# Mutating an antibody Fv against a bacterial Imm33 protein

The site on this bacterial Imm33 domain-containing protein posed a mixed chemical problem. Aromatic side chains on its strands lay among acidic residues, with a polar N-terminal stretch to one side. An antibody had to cover the rings while accommodating charged groups that are costly to strip of water. All structures and binding outcomes here are in silico predictions from a model, not measurements.

Target sequence: MGSNNYKLKSQDIKELVPSMGYCYASDTITVDGMKVGYMYREIRDDNDDSGWRFLSGTETEEYVEDDTNSMFFEVNVIANYDPAIIPYLKMRVGTELERVEGTDTFQAVEPE

Starting Fv: VH: QVQLQESGPGLVAPSQSLSITCTVSGFSLTRSYINWVRQPPGKGLEWLGMIYPGSTTEYNSALKSRLSISKDNSKSQVFLKMNSLHTDDTARYYCARLFSPDGNYWGQGTTLTVSS VL: DIVLTQSPASLSASVGETVTITCRASGNLDFEFAWYQQKQGKSPQLLVYYESKLADGVPSRFSGSGSGTQYSLKINSLQPEDFGSYYCQHYVNKLLTFGGGTKLEIK

Folding the sequences together gives this model.
């Protein structure tokens, strides 16, 4: 059992986004190859943290609560998995977006 | 600025238990993975285990029966406990954030000597 | 569990030489592979991550390469400050593994 089963190899990663720190991404994106369906920006944990968190939107609550189902990555790595996130990466802390189904655009999540 | 600092007893007798504290600053343990690594004198690095942000733990399979990692988020502290010490457990013990690309940071380490 | 075997265990080289250190894995690895430098009496420091990406502040004379089961760290134009120990490291299946280390001594 010698592989994390990530869809992209390091040689597949291009510099699409300048360094902006690390993010947190669900294994549904990096292992299962799903597109980002939900992304939000929290207060940074430290100076190296971008604040961005990425989910495919397919995760159950139980899946998300198990932090072994996600990992830290440089933001550029997740941009290689799904370039559609790139236009939104400069939005401020507190941003919460969901993908418009069937498109490469995201929209704000309305408070309930 | 991110910092990790280990503190421990220095000298412990065989068959006793070790308790080492890693105090962190400049980041929050609620989002961080913390690893424990040791290095016997003149030898290589050996991973001991890690604690996930949500407190799930993973251990080196060869040492798992003797290890316990825990943390207190409010005190910014991570704890390593190891039971049934042997002289072979003499080493420098580090806490560290080890996953690229999240800013790789090591403490300076603390030396444990196991001797009668 | 994955075993990382480094070679050579030690080597001596002169300033200005190029050296290569290898790390062989007992199974295919991906992505989460790194190289560390440890100068005598200091904590290890990250050199290369994501298999081949240089950490911030690392001189370009260092380069990492390889994939799968075979990885190399190359140091061009060896400098006096490069002496010390080098370790490969991999994270897989929630377990972390270090290679046995390579001690680099400058003549």
């Amino acid at each position: 059992m010698g592989s994390n089963n990530y869809k992209l190899k390091s040689q597949d990663i291009k510099e699409l986004v300048p360094s902006m720190g690390y993010c947190y991404a669900s294994d549904t994106i990096t292992v299962d190859g799903m597109k980002v369906g939900y992304m939000y920006r929290e207060i940074r944990d430290d100076n190296d943290d971008s604040g961005w968190r990425f989910l495919s939107g397919t995760e159950t609550e139980e899946y998300v609560e198990d932090d072994t189902n996600s990992m830290f990555f440089e933001v550029n790595v997740i941009a290689n998995y799904d370039p559609a996130i790139i236009p939104y990466l400069k939005m401020r802390v507190g941003t919460e977006l969901e993908r418009v189904e069937g498109t490469d655009t995201f929209q704000a999540v309305e408070p309930e | 600025q991110v910092q990790l600092q280990e503190s421990g007893p220095g000298l412990v007798a065989p068959s006793q238990s070790l308790s080492i504290t890693c105090t962190v600053s400049g980041f929050s343990l609620t989002r961080s993975y913390i690893n424990w690594v040791r290095q016997p004198p003149g030898k290589g690095l050996e991973w001991l285990g890690m604690i996930y942000p949500g407190s799930t733990t993973e251990y080196n399979s060869a040492l798992k029966s003797r290890l316990s990692i825990s943390k207190d988020n409010s005190k910014s502290q991570v704890f390593l406990k190891m039971n049934s010490l042997h002289t072979d457990d003499t080493a420098r013990y580090y806490c560290a954030r080890l996953f690229s690309p999240d800013g790789n940071y090591w403490g300076q380490g603390t030396t444990l000597t196991v001797s009668s | 569990d994955i075993v990382l075997t480094q070679s050579p265990a030690s080597l001596s080289a002169s300033v200005g030489e190029t050296v290569t250190i290898t790390c062989r894995a007992s199974g295919n690895l991906d992505f989460e592979f790194a190289w560390y430098q440890q100068k005598q009496g200091k904590s290890p420091q990250l050199l290369v991550y994501y298999e081949s990406k240089l950490a911030d502040g690392v001189p370009s004379r260092f380069s990492g390469s390889g994939s799968g089961t075979q990885y190399s760290l190359k140091i061009n134009s060896l400098q006096p400050e490069d002496f010390g120990s080098y370790y490969c490291q991999h994270y897989v299946n929630k377990l972390l593994t270090f290679g046995g280390g390579t001690k680099l001594e400058i003549k």

HC and LC mark the antibody's heavy and light chains, each numbered sequentially. Residues without a chain label belong to the target. The starting Fv was the first lead.

## Trial 1

HC T56L + LC K53Q made predicted affinity much lower, leaving no reliable binding pose. HC T56 had rested against T68, and LC K53 had formed salt bridges with E15 and E74. Added bulk or lost charge could each have been responsible.

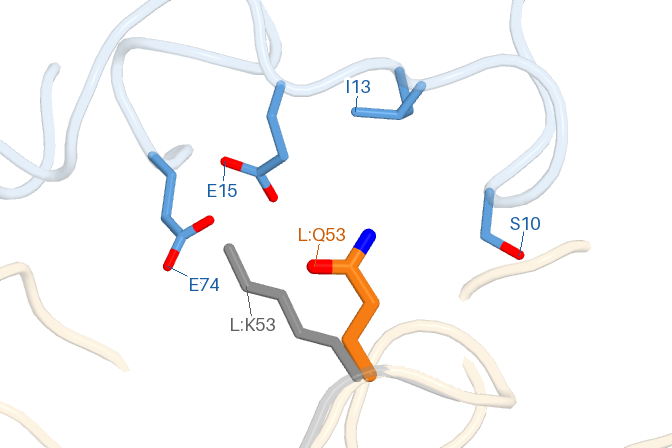
LC K53Q, overlaid on the earlier pose near E15 and E74, with the old side chain gray, the new one orange and target residues blue. The close-ups each come from a single predicted structure, whose polar contacts are dashed; a bond that most other predictions lack is treated as absent in the text.

## Trial 2

With LC N93G, predicted affinity decreased. The CDR-L3 asparagine had packed against M1 and hydrogen-bonded to its backbone. Glycine kept only the main-chain bond to N4, suggesting that the side chain helped hold the target's N-terminus.

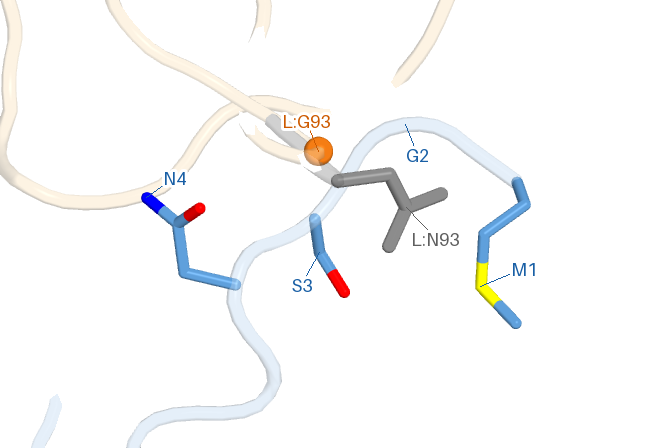
LC N93G beside M1, G2, S3 and N4.

## Trial 3

Predicted affinity fell sharply with HC R31G, and the model could not settle on a pose. This CDR-H1 arginine had paired with E42 and lain against D45, despite the like charge of nearby R53. Glycine removed charge and bulk together and may also have loosened the loop.

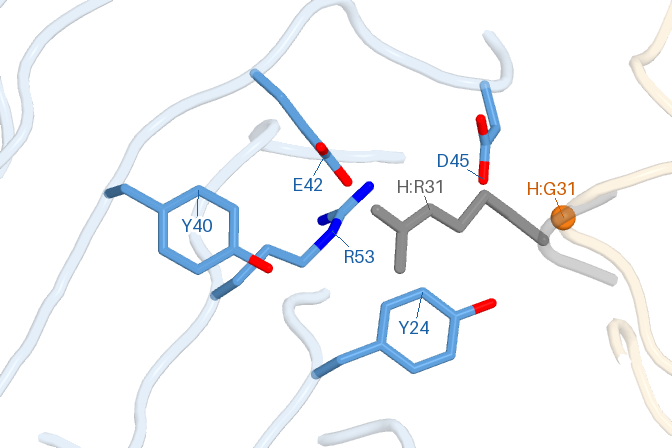
HC R31G near E42, D45 and R53.

## Trial 4

HC Y52L + HC P53D gave much lower predicted affinity and no dependable pose. In CDR-H2, the tyrosine had covered D67 and T68, while the proline only grazed D67. Losing the ring or placing an acid near D67 could explain the drop.

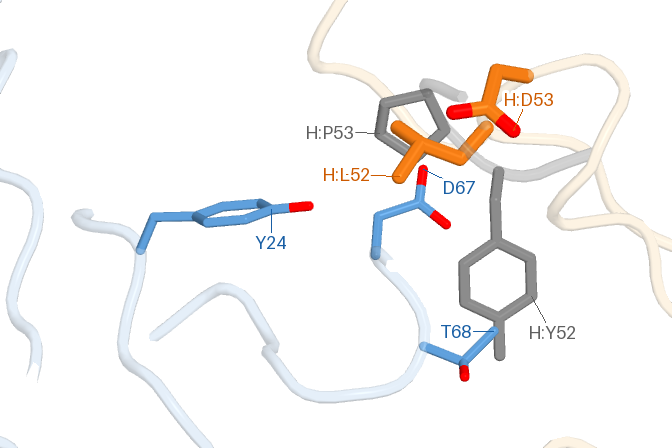
HC Y52L + HC P53D, overlaid on the earlier pose near D67 and T68.

## Trial 5

After HC Y33E, predicted affinity decreased steeply and the pose became uncertain. The tyrosine had packed against Y24 and F72 and hydrogen-bonded to the S70 backbone. A carboxylate was probably a poor substitute on this aromatic surface.

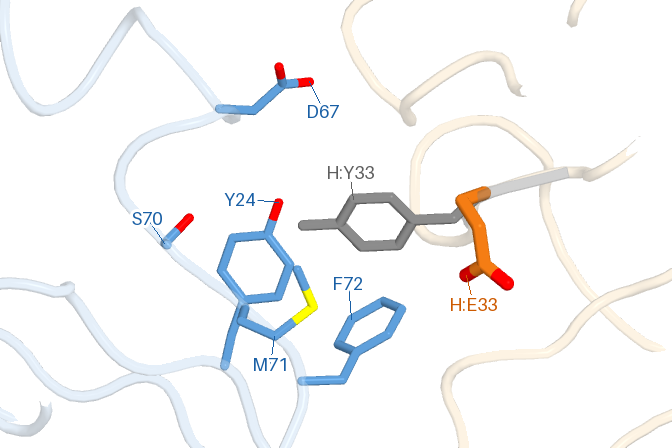
HC Y33E, overlaid on the earlier pose near Y24, S70 and F72.

## Trial 6

Predicted affinity was far lower for HC R97T + LC N28D, with no trustworthy pose. HC R97 had formed a salt bridge with D46, whereas LC N28 only brushed G2 and S3. Both mutations made the antibody more negative against an acidic target, but their effects were not separated.

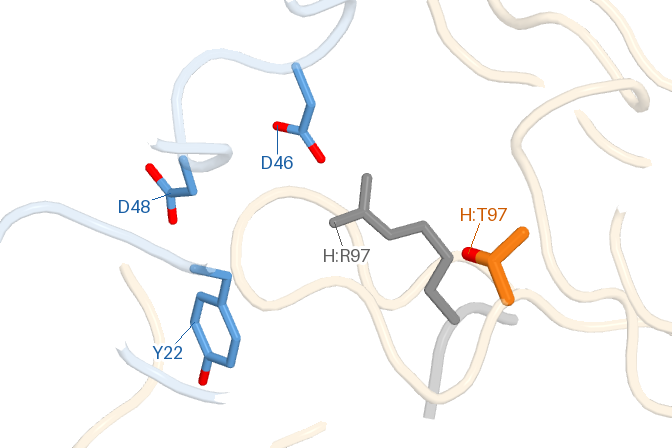
HC R97T near Y22, D46 and D48.

## Trial 7

HC P101F left predicted affinity about the same. Phenylalanine kept the CDR-H3 proline's contacts with F72, F73 and E74 and also reached Y22, while HC R97 gained a salt bridge with D48. The extra contacts brought no clear benefit, so proline stayed.

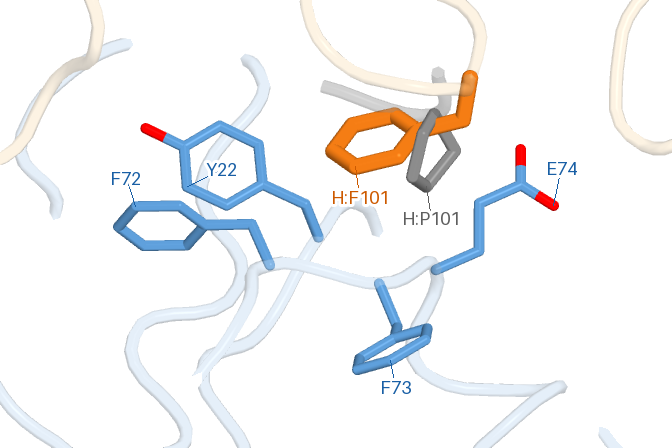
HC P101F against Y22, F72, F73 and E74.

## Trial 8

HC Y105S + LC Y91R decreased predicted affinity. Serine lost the HC Y105 hydrogen bond to D48. At LC 91, arginine still touched M71 but traded a main-chain bond to N4 for a bond to Y6. HC P101 also lost contact with F73, and neither mutation could be blamed alone.

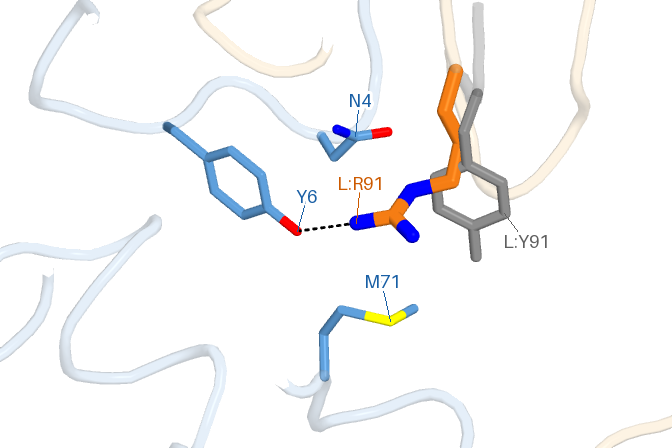
LC Y91R near N4, Y6 and M71.

## Trial 9

With HC D102P, predicted affinity increased, and this variant became the current lead. The aspartate had sat against Y22 and F72; proline packed against Y22 and D48. Removing a negative charge from these aromatic and acidic surroundings plausibly helped, as might a stiffer CDR-H3. The gain came despite loss of the salt bridge between LC K53 and E15.

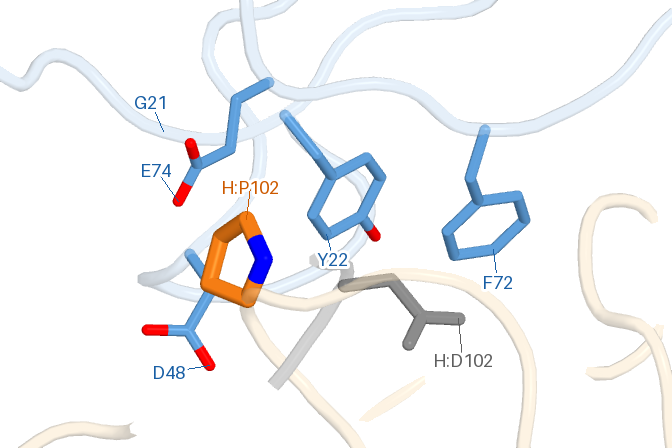
HC D102P near Y22, D48 and F72.

## Trial 10

Predicted affinity was lower with LC V92E. Valine had packed against S3 and N4, but glutamate only skimmed M1 through N4, and LC F31 lost contact with K9 and I13. A compact nonpolar group seemed to seat this segment better.

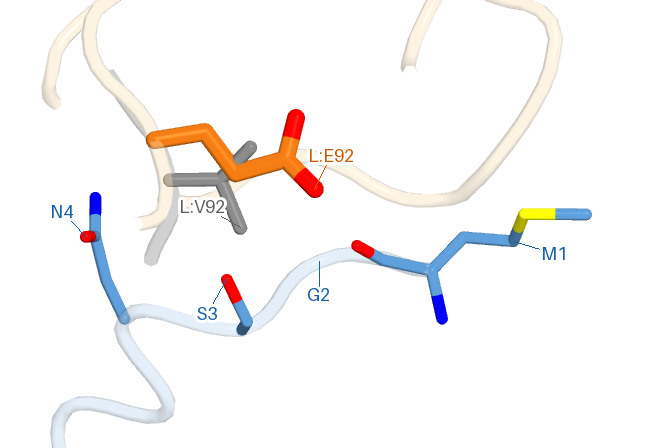
LC V92E beside M1, G2, S3 and N4.

## Trial 11

LC E51K caused a large decrease in predicted affinity. The CDR-L2 glutamate had hydrogen-bonded to both the side chain and backbone of S10. Lysine retained the side-chain bond but, unable to accept from a backbone NH, lost the other. Repulsion from neighbouring K9 may have added to the cost.

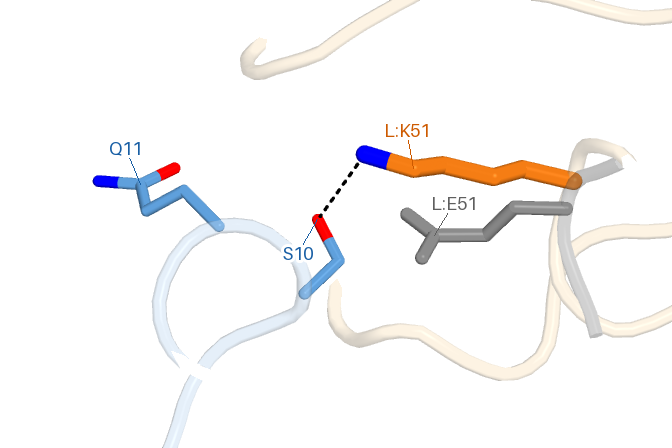
LC E51K near S10 and Q11, with the old binder overlaid on the new pose.

## Trial 12

Predicted affinity was essentially unchanged by HC R31F, which was not kept. Phenylalanine gave up the arginine's salt bridges with E42 and D45 but still packed against Y24 and D45, with no like charge facing R53. Set beside the glycine result, this suggested that side-chain bulk mattered more than charge.

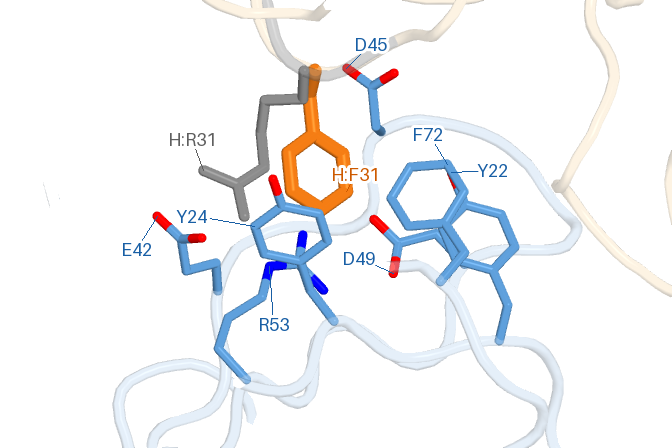
HC R31F near Y24, E42, D45 and R53.

## Trial 13

HC S32N + HC G54K gave higher predicted affinity, and both mutations entered the current lead. HC S32 had grazed Y24, and asparagine made no lasting contact. HC K54 preserved glycine's main-chain bond to D67, packed against that residue and added a salt bridge with E65. Lysine was the likelier contributor, though it was never tested alone. Elsewhere, HC R97 lost its salt bridge with D46.

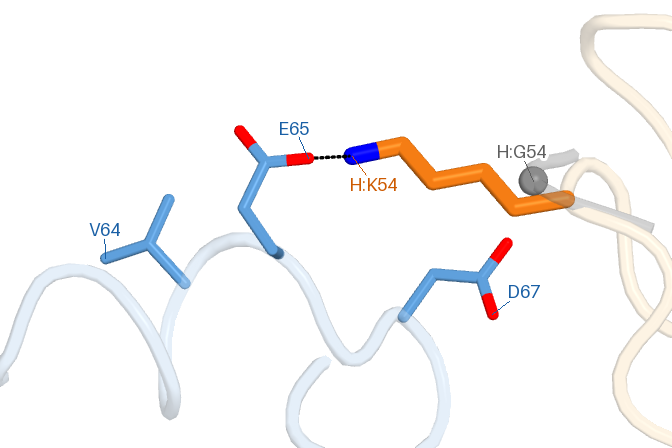
HC G54K near V64, E65 and D67.

## Trial 14

Predicted affinity decreased with LC F31I. The CDR-L1 phenylalanine had lain among Y6, K9, S10, I13, F73 and V77. Isoleucine lost Y6, K9 and F73, so hydrophobicity without the ring's reach appeared insufficient.

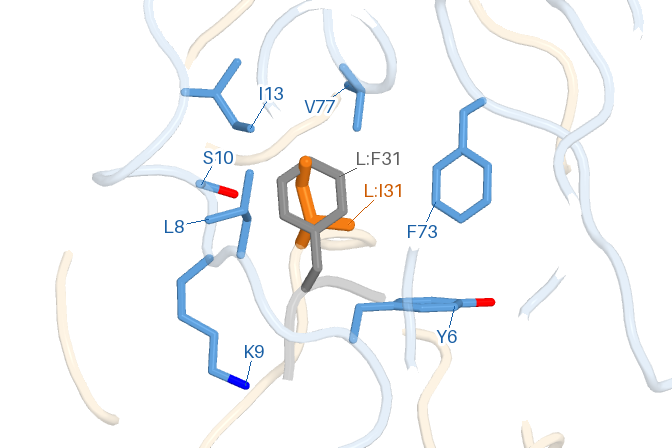
LC F31I among Y6, K9, S10, I13, F73 and V77.

## Trial 15

For HC S55G + LC K94H, predicted affinity was lower. HC S55 had no persistent contact, and glycine only brushed D67. Histidine stayed against T68 but lost the lysine's hydrogen bond to its backbone. That loss or a more flexible CDR-H2 may have outweighed new hydrogen bonds to D45 and V64 elsewhere.

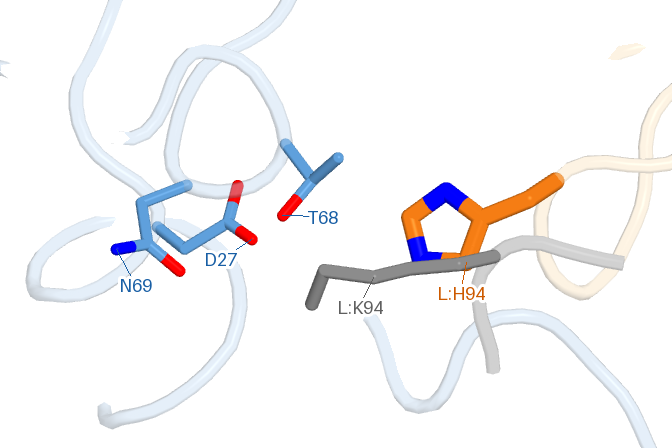
LC K94H near D27, T68 and N69.

## Trial 16

HC P53F + LC K94E lowered predicted affinity greatly, and no convincing pose remained. Phenylalanine replaced a small proline at the edge of D67, while glutamate replaced the lysine bonded to T68 and brought an acid near D27. Crowding and repulsion were both plausible causes.

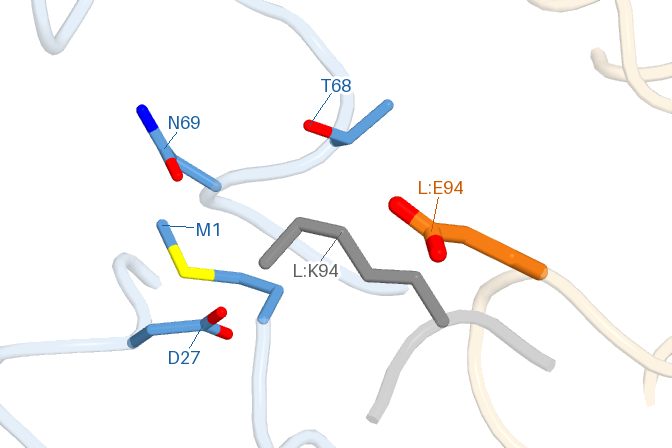
LC K94E near D27, T68 and N69.

## Trial 17

HC R31K made little difference to predicted affinity and was not carried forward. Lysine lost the salt bridges with E42 and D45, yet still packed against D45 and formed a main-chain bond to Y24. Like phenylalanine, it suggested that those ion pairs were dispensable.

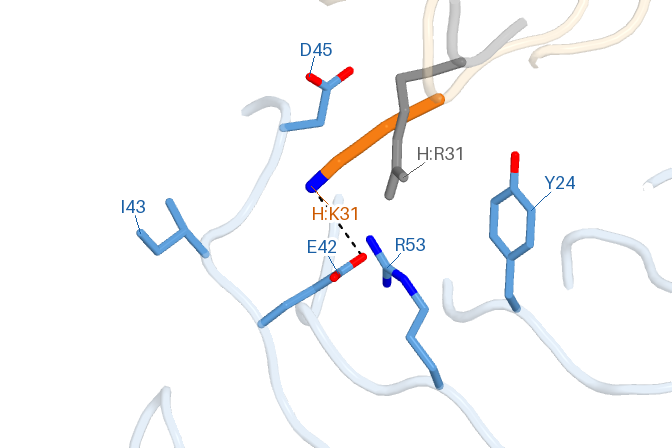
HC R31K near Y24, E42 and D45.

## The final design

The best design was the lead from trial 13, carrying HC S32N + HC G54K + HC D102P. Its predicted affinity was much higher than the starting Fv's, and its interface was modelled with confidence.

Final Fv: VH: QVQLQESGPGLVAPSQSLSITCTVSGFSLTRNYINWVRQPPGKGLEWLGMIYPKSTTEYNSALKSRLSISKDNSKSQVFLKMNSLHTDDTARYYCARLFSPPGNYWGQGTTLTVSS VL: DIVLTQSPASLSASVGETVTITCRASGNLDFEFAWYQQKQGKSPQLLVYYESKLADGVPSRFSGSGSGTQYSLKINSLQPEDFGSYYCQHYVNKLLTFGGGTKLEIK

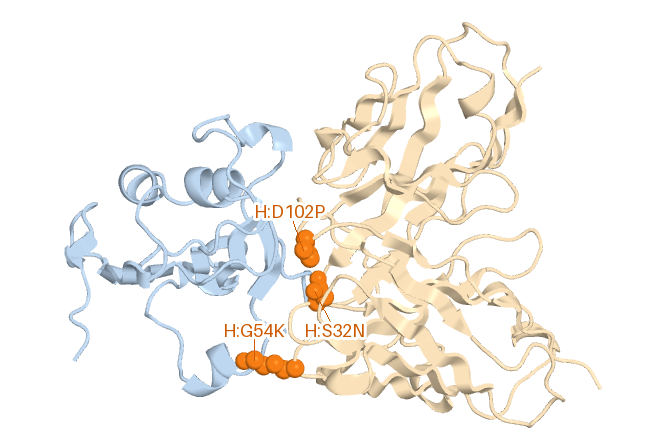
The final complex, with the target pale blue, the binder pale orange and side chains that differ from the start as orange spheres.

## What this target wants from a binder

The predictions favored rings over the target's hydrophobic surfaces: HC Y33 on M71 and F72, and LC F31 between Y6, I13, F73 and V77. Against Y22 and F72, they accepted proline or phenylalanine at HC 101 and preferred proline to aspartate at HC 102. HC 31 needed a substantial side chain against D45, with arginine, lysine and phenylalanine all serving.

Polar preferences were local. The model favored the hydrogen-bond acceptor LC E51 at S10, and LC V92 and LC N93 along the N-terminus. Paired mutations gave weaker support for lysine at HC 54 near E65, and for retaining HC Y52 and LC K94 at T68 and LC K53 at E74.

The predictions argued against acids on the aromatic patch or at LC 92, a positive charge at LC 51, glycine at HC 31 or LC 93, and a smaller side chain at LC 31.